# Tuning a minibinder against a fungal epoxide hydrolase domain

The target is an epoxide hydrolase N-terminal domain-containing protein from Dikarya, possibly just one domain of it: MMTTPTSFQINIPESSIKSLHDKLSLATFPDELTDANWELGAPLSHVKRLSEYWHNGFDWRAQEAKLNKLPQFKSKIATEKFGELDVHFVHEKSKVDGAIPLLFVHGWPGSFIEVTKLLPILTAGSETQPAFHVVAPSLPGFGFSDGPKERGFGLKQHAETVHNLMLSLGYDEYGMSNSSILSPC

The starting design is a 69-residue minibinder: SDEDVEILRQKMVLAILARLLGLTQRETSIVVSALLNDYVPESPESLRRIARLIGDADRGDPDFWVGRN

Backbone model:
């Protein structure tokens, strides 16, 4: 039985954003952080640049607004031993006839955000590449999906969950991209 | 490649910073992904290369397909 997906919009509480911003202000390189393995110079300069960008250049609300332009959904997905999980996913359909359903599995650790810059290319295809209907879930316990409530939830259960998601969308045959193709890690 | 090494370095630095700030696994994965996506400009050529690898798996990788085997 397929469940109907519910539209989803990200809305992080302002208190969570402020809490993180305050933590970054307190962590702008106290002396104990600068004494670690930073003596070589290069790692310290990278840490300082990224920390400064995170604190002063990165705007979560701007990123949230960009992500919320994507077609995001939640569906309740049954598992054999872990009940129903509310699974968040992006579902971007291609307008190209004959497009192939593609399950995009984000890295571990990682998030569905990894798909965002690829979506236009994957859905459009080209003369030499197929076009795809892209489904990019948050894996259980990541992003905006439910986490497992009991021990023993491993790789098999992740695979079951995302497979059942694809079946619930009517995709009984599909391609799967794993993290090793899309991440150098 | 040099681009892949730099992305890995930046991911490691962001993960260390998130750990020092006491972020949860969920928070770390979201924030690191969002920061990397925003901070690291990816060339159109790099993005097309990744998309090509995905599309090529359609033809040559039996593990790409679910439901056909």
């Amino acid at each position: 039985m397929m469940t109907t997906p519910t539209s989803f919009q990200i809305n992080i509480p302002e208190s969570s954003i402020k809490s993180l911003h305050d933590k970054l202000s307190l962590a702008t390189f106290p002396d104990e952080l600068t004494d670690a393995n930073w003596e070589l110079g290069a790692p310290l300069s990278h840490v300082k640049r990224l920390s400064e960008y995170w604190h002063n250049g990165f705007d979560w609300r701007a990123q949230e607004a960009k992500l919320n332009k994507l077609p995001q959904f939640k569906s309740k997905i049954a598992t054999e031993k872990f009940g129903e999980l509310d699974v968040h996913f992006v579902h971007e359909k291609s307008k190209v006839d004959g497009a192939i359903p593609l399950l995009f599995v984000h890295g571990w650790p990682g998030s569905f955000i990894e798909v965002t810059k690829l979506l236009p290319i994957l859905t459009a295809g080209s003369e030499t590449q197929p076009a795809f209907h892209v489904v990019a879930p948050s894996l259980p316990g990541f992003g905006f999906s439910d986490g497992p409530k009991e021990r023993g939830f491993g790789l098999k259960q992740h695979a079951e969950t995302v497979h059942n998601l694809m079946l619930s969308l009517g995709y009984d045959e599909y391609g799967m991209s794993n993290s090793s193709i899309l991440s150098p890690c | 490649s040099d681009e892949d090494v730099e992305i890995l370095r930046q991911k490691m630095v962001l993960a260390i910073l998130a750990r020092l700030l006491g972020l949860t696994q969920r928070e770390t994965s979201i924030v690191v992904s969002a920061l990397l996506n925003d901070y690291v400009p990816e060339s159109p050529e790099s993005l097309r290369r990744i998309a090509r690898l995905i599309g090529d798996a359609d033809r040559g990788d039996p593990d790409f397909w679910v439901g056909r085997n």

The site is broad and largely hydrophobic. The binder's first helix lies against target Val47, Leu50 and Trp54. Its second runs along an aromatic patch formed by target Tyr53, Trp54, Phe58 and Trp60, and hydrogen-bonds to neighbouring loops. Its third meets target Leu118, Ile121 and Leu122, while its C-terminal loop pairs with the target backbone at Tyr174 and Met176.

All structures and binding effects here are computed, not measured. Each trial makes one replacement in the current lead, the best design so far, and is judged against it.

## 1. Aspartate in place of Asn37

Aspartate in place of Asn37, in the binder's second helix, is predicted to be neutral for binding. Both residues rest against target Ile113. Aspartate gives up a hydrogen bond to target Thr116 and forms a salt bridge with target Lys117, apparently an even trade. Asn37 stays.

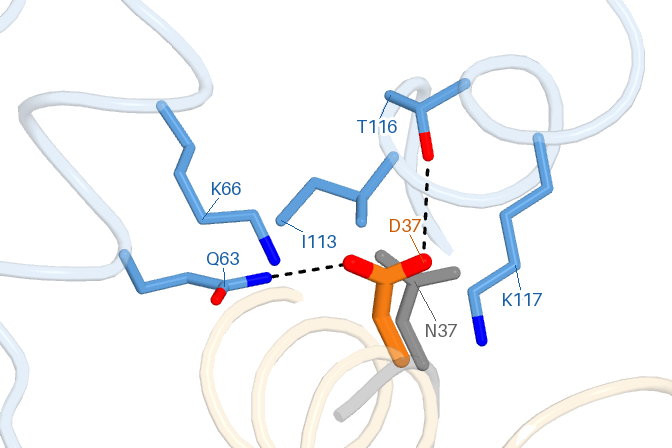
Aspartate (orange) in place of Asn37 (gray), with target Ile113, Thr116 and Lys117 in blue. Each close-up shows one of several predicted models, with close polar atoms joined by dashes; the text counts only contacts that most of the models share.

## 2. Arginine in place of Ala34

With arginine in place of Ala34, also in the second helix, the design is expected to bind more loosely. Alanine fits against target Phe58 and Trp60. Arginine hydrogen-bonds to target Gln63 but leaves Trp60 and brings its positive charge near target Lys66, while binder Asp38 loses its hydrogen bond to target Tyr53. Crowding and repulsion are plausible causes, and the replacement is dropped.

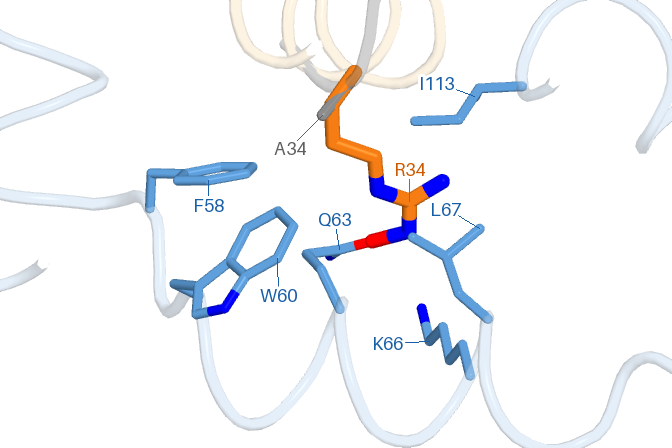
Arginine in place of Ala34, with target Phe58, Trp60, Gln63 and Lys66.

## 3. Tyrosine in place of Val31

With tyrosine introduced in place of Val31, predicted affinity rises sharply. From the second helix, valine reaches only target Trp54. Tyrosine keeps that contact and extends to target Leu20 and Trp60. Some nearby hydrogen bonds rearrange too, but the likeliest explanation is that the broad ring fills a hydrophobic space that valine is too short to occupy. This variant becomes the current lead.

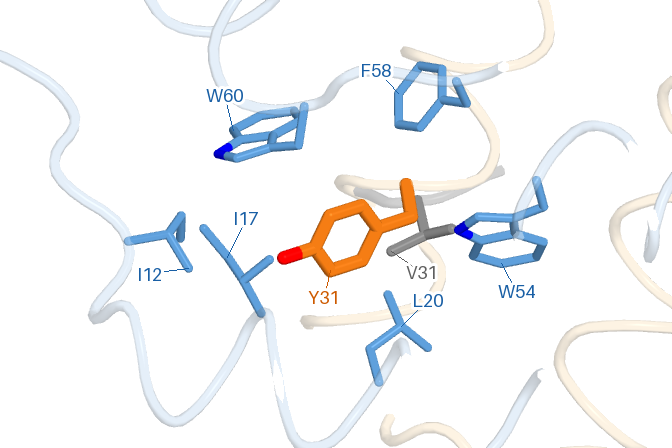
Tyrosine in place of Val31, with target Leu20, Trp54 and Trp60.

## 4. Arginine in place of Ile16

For arginine in place of Ile16, in the first helix, the computed verdict is neutral. Isoleucine touches target Ala42. Arginine adds a hydrogen bond to that residue's backbone, a salt bridge with target Glu32, and packing against target Leu44 and Val47. The cost of drawing a flexible, charged side chain out of water may cancel these gains. Ile16 stays.

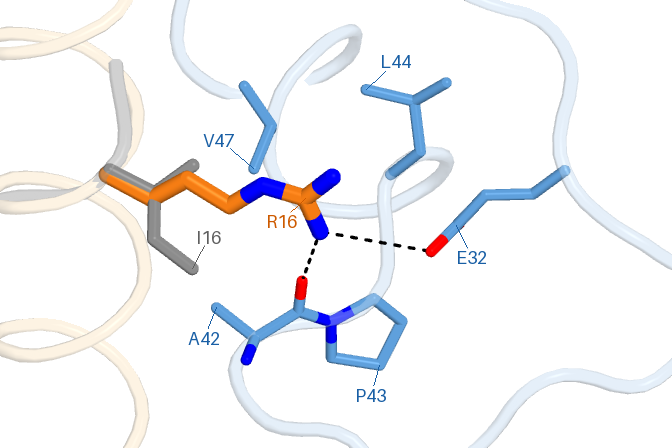
Arginine in place of Ile16, with target Glu32, Ala42, Leu44 and Val47.

## 5. Glutamate in place of Gln10

The variant with glutamate in place of Gln10 is predicted to bind much like the current lead. This first-helix glutamine only grazes target Leu50, whereas glutamate hydrogen-bonds to target His46. Binder Ser29 and Asn37 lose hydrogen bonds elsewhere, possibly offsetting the new one. The lead is unchanged.

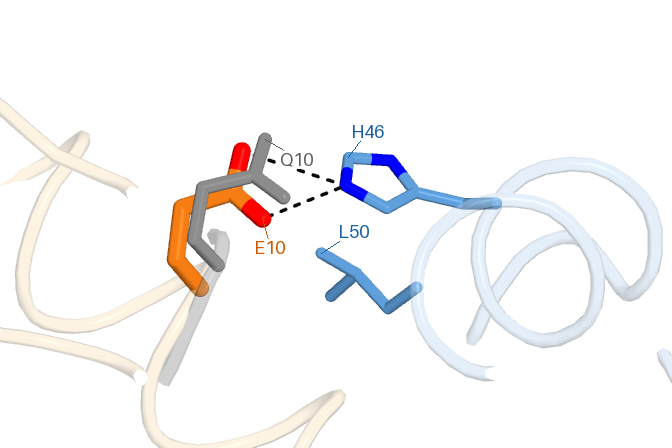
Glutamate in place of Gln10, with target His46 and Leu50.

## 6. Valine in place of Leu8

With valine in place of Leu8, modelled affinity holds steady. Leucine, in the first helix, brushes target Cys185, and valine is similarly tentative with target Ser183 and Cys185. There seems to be little packing for a shorter side chain to lose. Leu8 is retained.

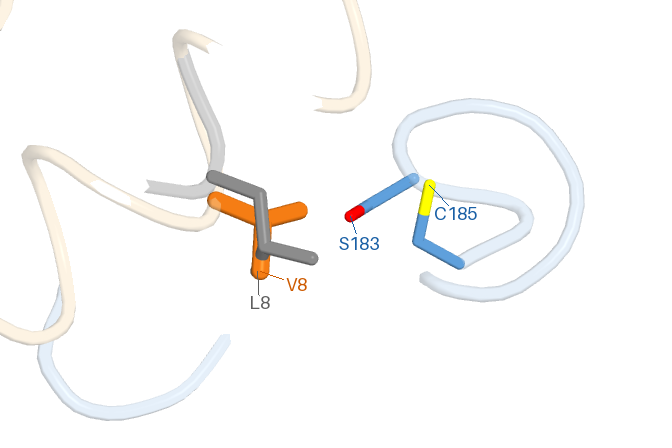
Valine in place of Leu8, with target Ser183 and Cys185.

## 7. Arginine in place of Ala34, alongside Tyr31

Arginine in place of Ala34, now on the lead carrying Tyr31, is predicted to destabilize binding. This time it preserves alanine's contacts with target Phe58 and Trp60 and adds target Gln63, Leu67 and Ile113, while binder Lys11 loses a salt bridge with target Glu114.

Losing Trp60 therefore cannot explain both arginine results. What they share is a bulky cation near target Lys66 and disturbed contacts elsewhere, which suggests a mismatch of charge or size. Ala34 stays.

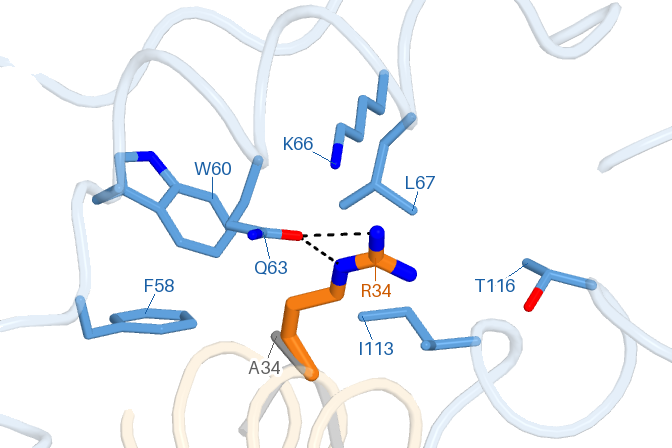
Arginine in place of Ala34, with target Trp60, Gln63, Lys66 and Leu67.

## 8. Lysine in place of Arg68

Lysine in place of Arg68 gives a design expected to bind about as tightly as the current lead. In that lead's C-terminal loop, arginine scarcely reaches target Glu173. Lysine settles against it, but offers the same positive charge and apparently little else. It is not carried forward.

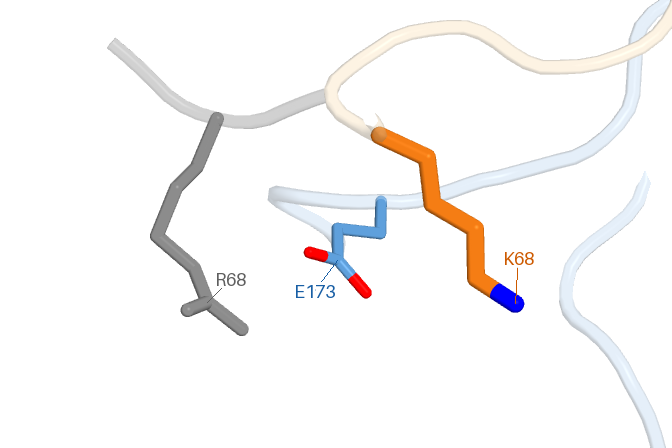
Lysine in place of Arg68 near target Glu173, with the old binder laid onto the new pose.

## 9. Asparagine in place of Arg68

With asparagine in place of Arg68, computed affinity again stays level. The shorter, uncharged side chain only skims target Asp172 and Glu173. Together with the lysine result, this suggests that positive charge here contributes little, despite the acidic neighbours. Arg68 remains.

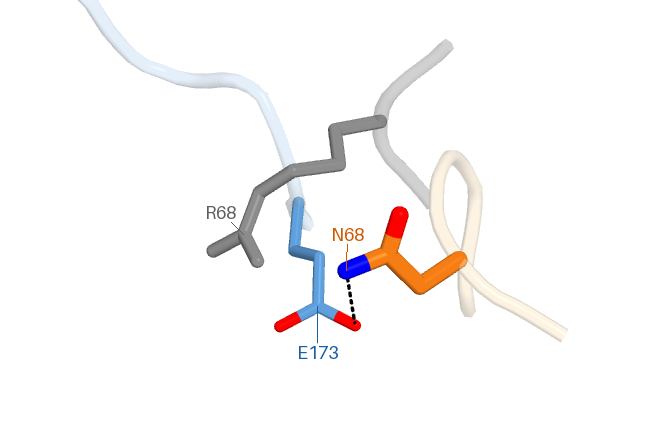
Asparagine in place of Arg68 near target Glu173, with the old binder superimposed on the new pose.

## 10. Valine in place of Leu35

Valine in place of Leu35, in the second helix, is neutral for predicted binding. Both side chains lie against target Tyr53, Trp54 and Phe58, so a smaller hydrophobic residue seems sufficient for this part of the aromatic patch. The lead keeps leucine.

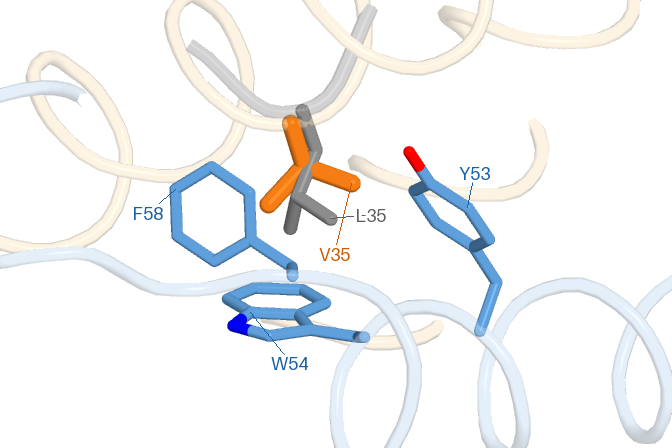
Valine in place of Leu35, with target Tyr53, Trp54 and Phe58.

## 11. Isoleucine in place of Phe64

With isoleucine in place of Phe64, the binder is modelled to hold the target much as the current lead does. This loop position keeps its packing with target Gly175 and Met176 but loses target Leu102 and Phe132, and the loop's backbone hydrogen bonds to target Tyr174 and Met176 disappear. Binder Asp58 picks up Phe132, though the contacts do not fully explain the tolerance. Phe64 stays.

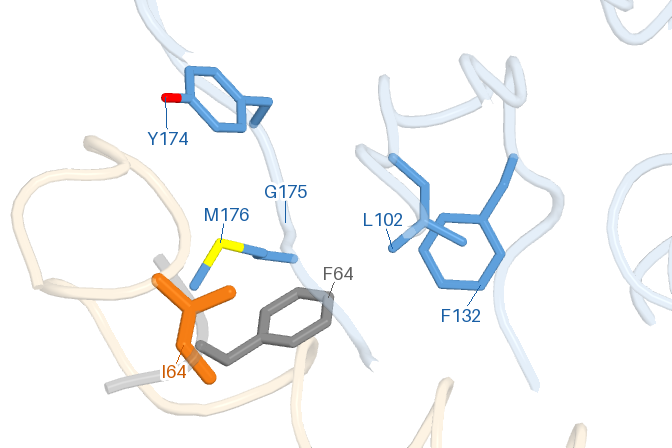
Isoleucine in place of Phe64, with target Leu102, Phe132, Gly175 and Met176.

## 12. Alanine in place of Asp58

With alanine introduced in place of Asp58, predicted affinity rises. The aspartate, in the third helix, makes only glancing contact with target Ile100 and Pro130. Alanine sits against target Phe132, and binder Ile50 gains contact with target Leu182. A methyl group probably suits these nonpolar surroundings better than a carboxylate, which prefers to stay hydrated. The current lead now carries Tyr31 and Ala58.

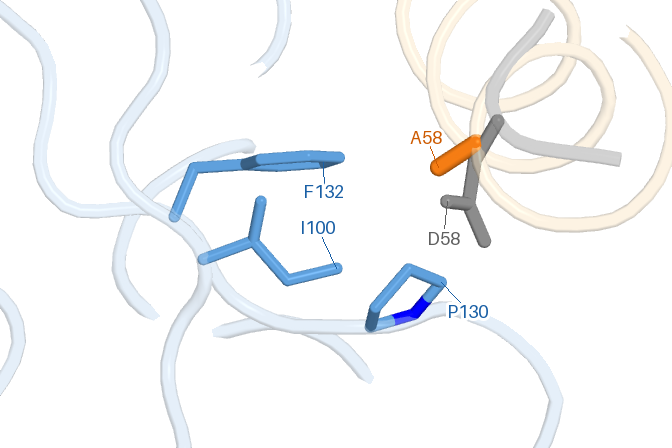
Alanine in place of Asp58, with target Ile100, Pro130 and Phe132.

## 13. Glutamate in place of Arg48

For glutamate in place of Arg48, also in the third helix, the predicted effect on binding is neutral. Neither residue does more than brush target Ile121, and neither has a charged partner on the target, which may be why reversing the charge matters so little. Arg48 is kept.

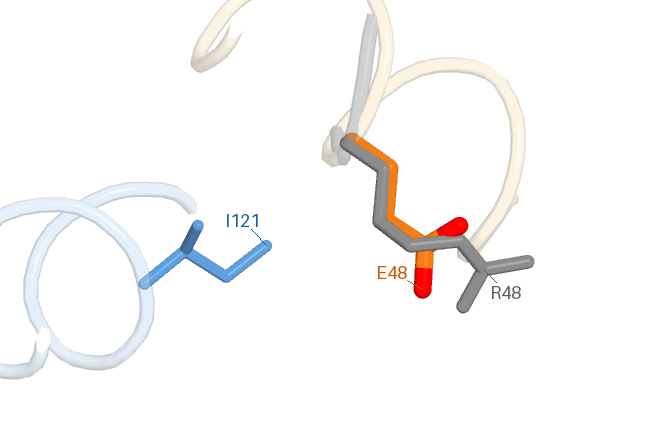
Glutamate in place of Arg48, with target Ile121.

## 14. Arginine in place of Ile30

The variant with arginine in place of Ile30 is expected to bind on a par with the current lead. This second-helix isoleucine contacts target Trp60, Gly143 and Phe144. Arginine leaves Trp60, keeps the others and hydrogen-bonds to the Gly143 backbone, while binder Ser29 and Ser33 lose hydrogen bonds. Its aliphatic stem may partly stand in for isoleucine. Ile30 stays.

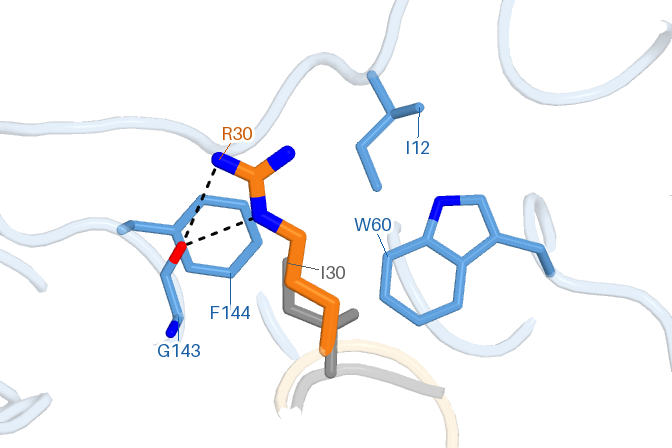
Arginine in place of Ile30, with target Trp60, Gly143 and Phe144.

## 15. Lysine in place of Trp65

With lysine in place of Trp65, computed affinity falls. From the C-terminal loop, tryptophan spans target Ile100 and Tyr174. Lysine retains only Tyr174, and neighbouring binder Phe64 loses its packing against target Met176. A thin, charged chain probably cannot cover this hydrophobic surface as the flat indole ring does. The replacement is dropped.

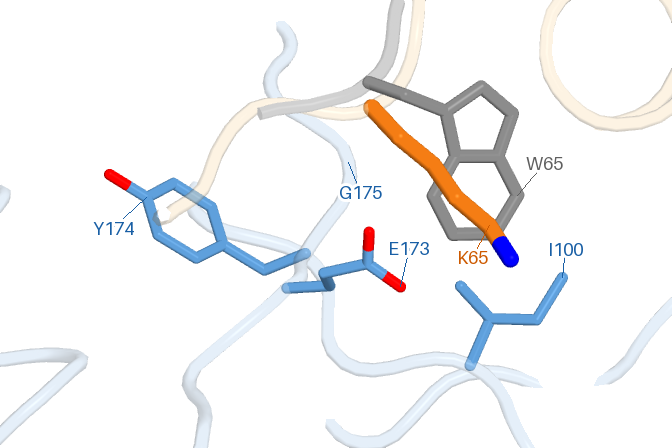
Lysine in place of Trp65, with target Ile100 and Tyr174.

## 16. Aspartate in place of Leu47

Aspartate in place of Leu47, in the third helix, is modelled as neutral for binding. Leucine leans on target Lys117 and Leu118. Aspartate keeps only Leu118 and forms no salt bridge with the lysine. The contacts leave it unclear why this costs so little. Leu47 remains.

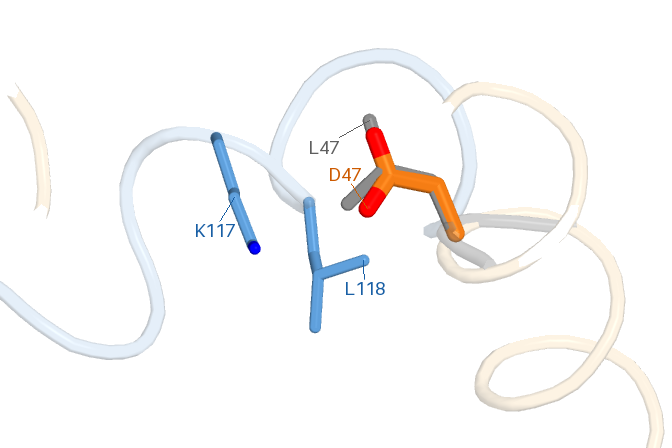
Aspartate in place of Leu47, with target Lys117 and Leu118.

## 17. Alanine in place of Val13

Alanine in place of Val13 yields a design predicted to bind much like the current lead. In the first helix, valine nestles against target His46, Val47 and Leu50, which alanine hardly reaches. Binder Gln10 and Ile16 may compensate by engaging target His46 and Ala42, respectively. Val13 stays.

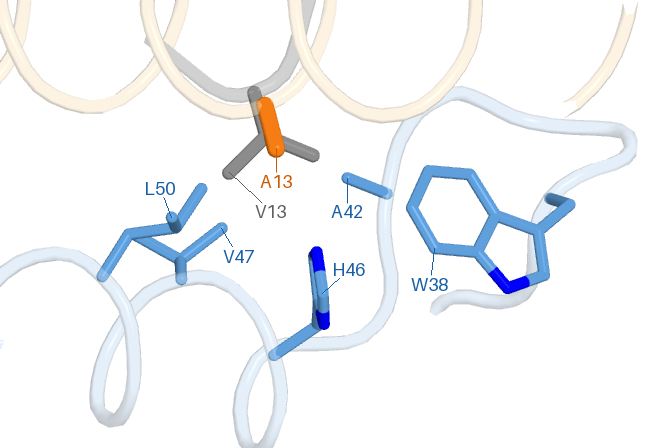
Alanine in place of Val13, with target Ala42, His46, Val47 and Leu50.

## 18. Phenylalanine in place of Met12

With phenylalanine in place of Met12, expected affinity holds steady. This first-helix position shifts its contact from target Leu40 to Ala42 in the same loop, seemingly exchanging one modest hydrophobic contact for another. Met12 is retained.

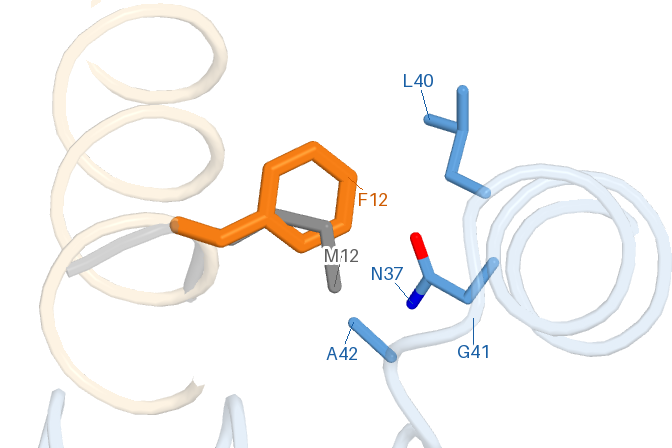
Phenylalanine in place of Met12, with target Leu40 and Ala42.

## The final design

The best design of the series has tyrosine in place of Val31 and alanine in place of Asp58. It is predicted to bind far better than the start, and its interface is modelled with confidence.

Its sequence is: SDEDVEILRQKMVLAILARLLGLTQRETSIYVSALLNDYVPESPESLRRIARLIGDAARGDPDFWVGRN

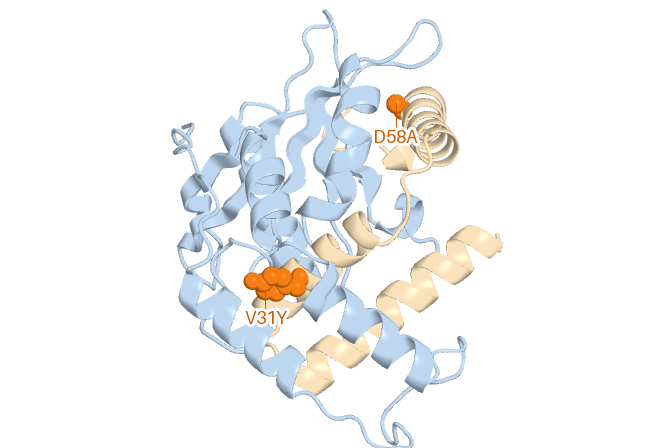
The whole final complex, with the target pale blue, the binder pale orange, and the side chains of binder Tyr31 and Ala58 as orange spheres.

## What this target wants from a binder

The predictions favor hydrophobic coverage with side chains sized to the available space. Above all, they favor a large aromatic residue at binder position 31, where tyrosine reaches target Leu20, Trp54 and Trp60. They also favor small, nonpolar residues at binder position 34, against target Phe58 and Trp60, and at position 58, against target Phe132. Binder position 65 does better with a broad ring across target Ile100 and Tyr174.

Around these positions, binder Leu21, Leu23, Tyr39 and Ile54 supply further packing, and binder Arg26, Ser29, Ser33 and Asp38 supply hydrogen bonds, though no trial tests them directly. Binder positions 13, 30, 35, 47 and 64 contact the target yet tolerate the replacements tried.

The predictions argue against a bulky positive residue at binder position 34, an acid at 58, and lysine in place of the ring at 65. New salt bridges or hydrogen bonds at binder positions 10, 16 and 37 bring no clear computed benefit, so the predictions favor fitting the target's nonpolar surfaces over adding polar contacts.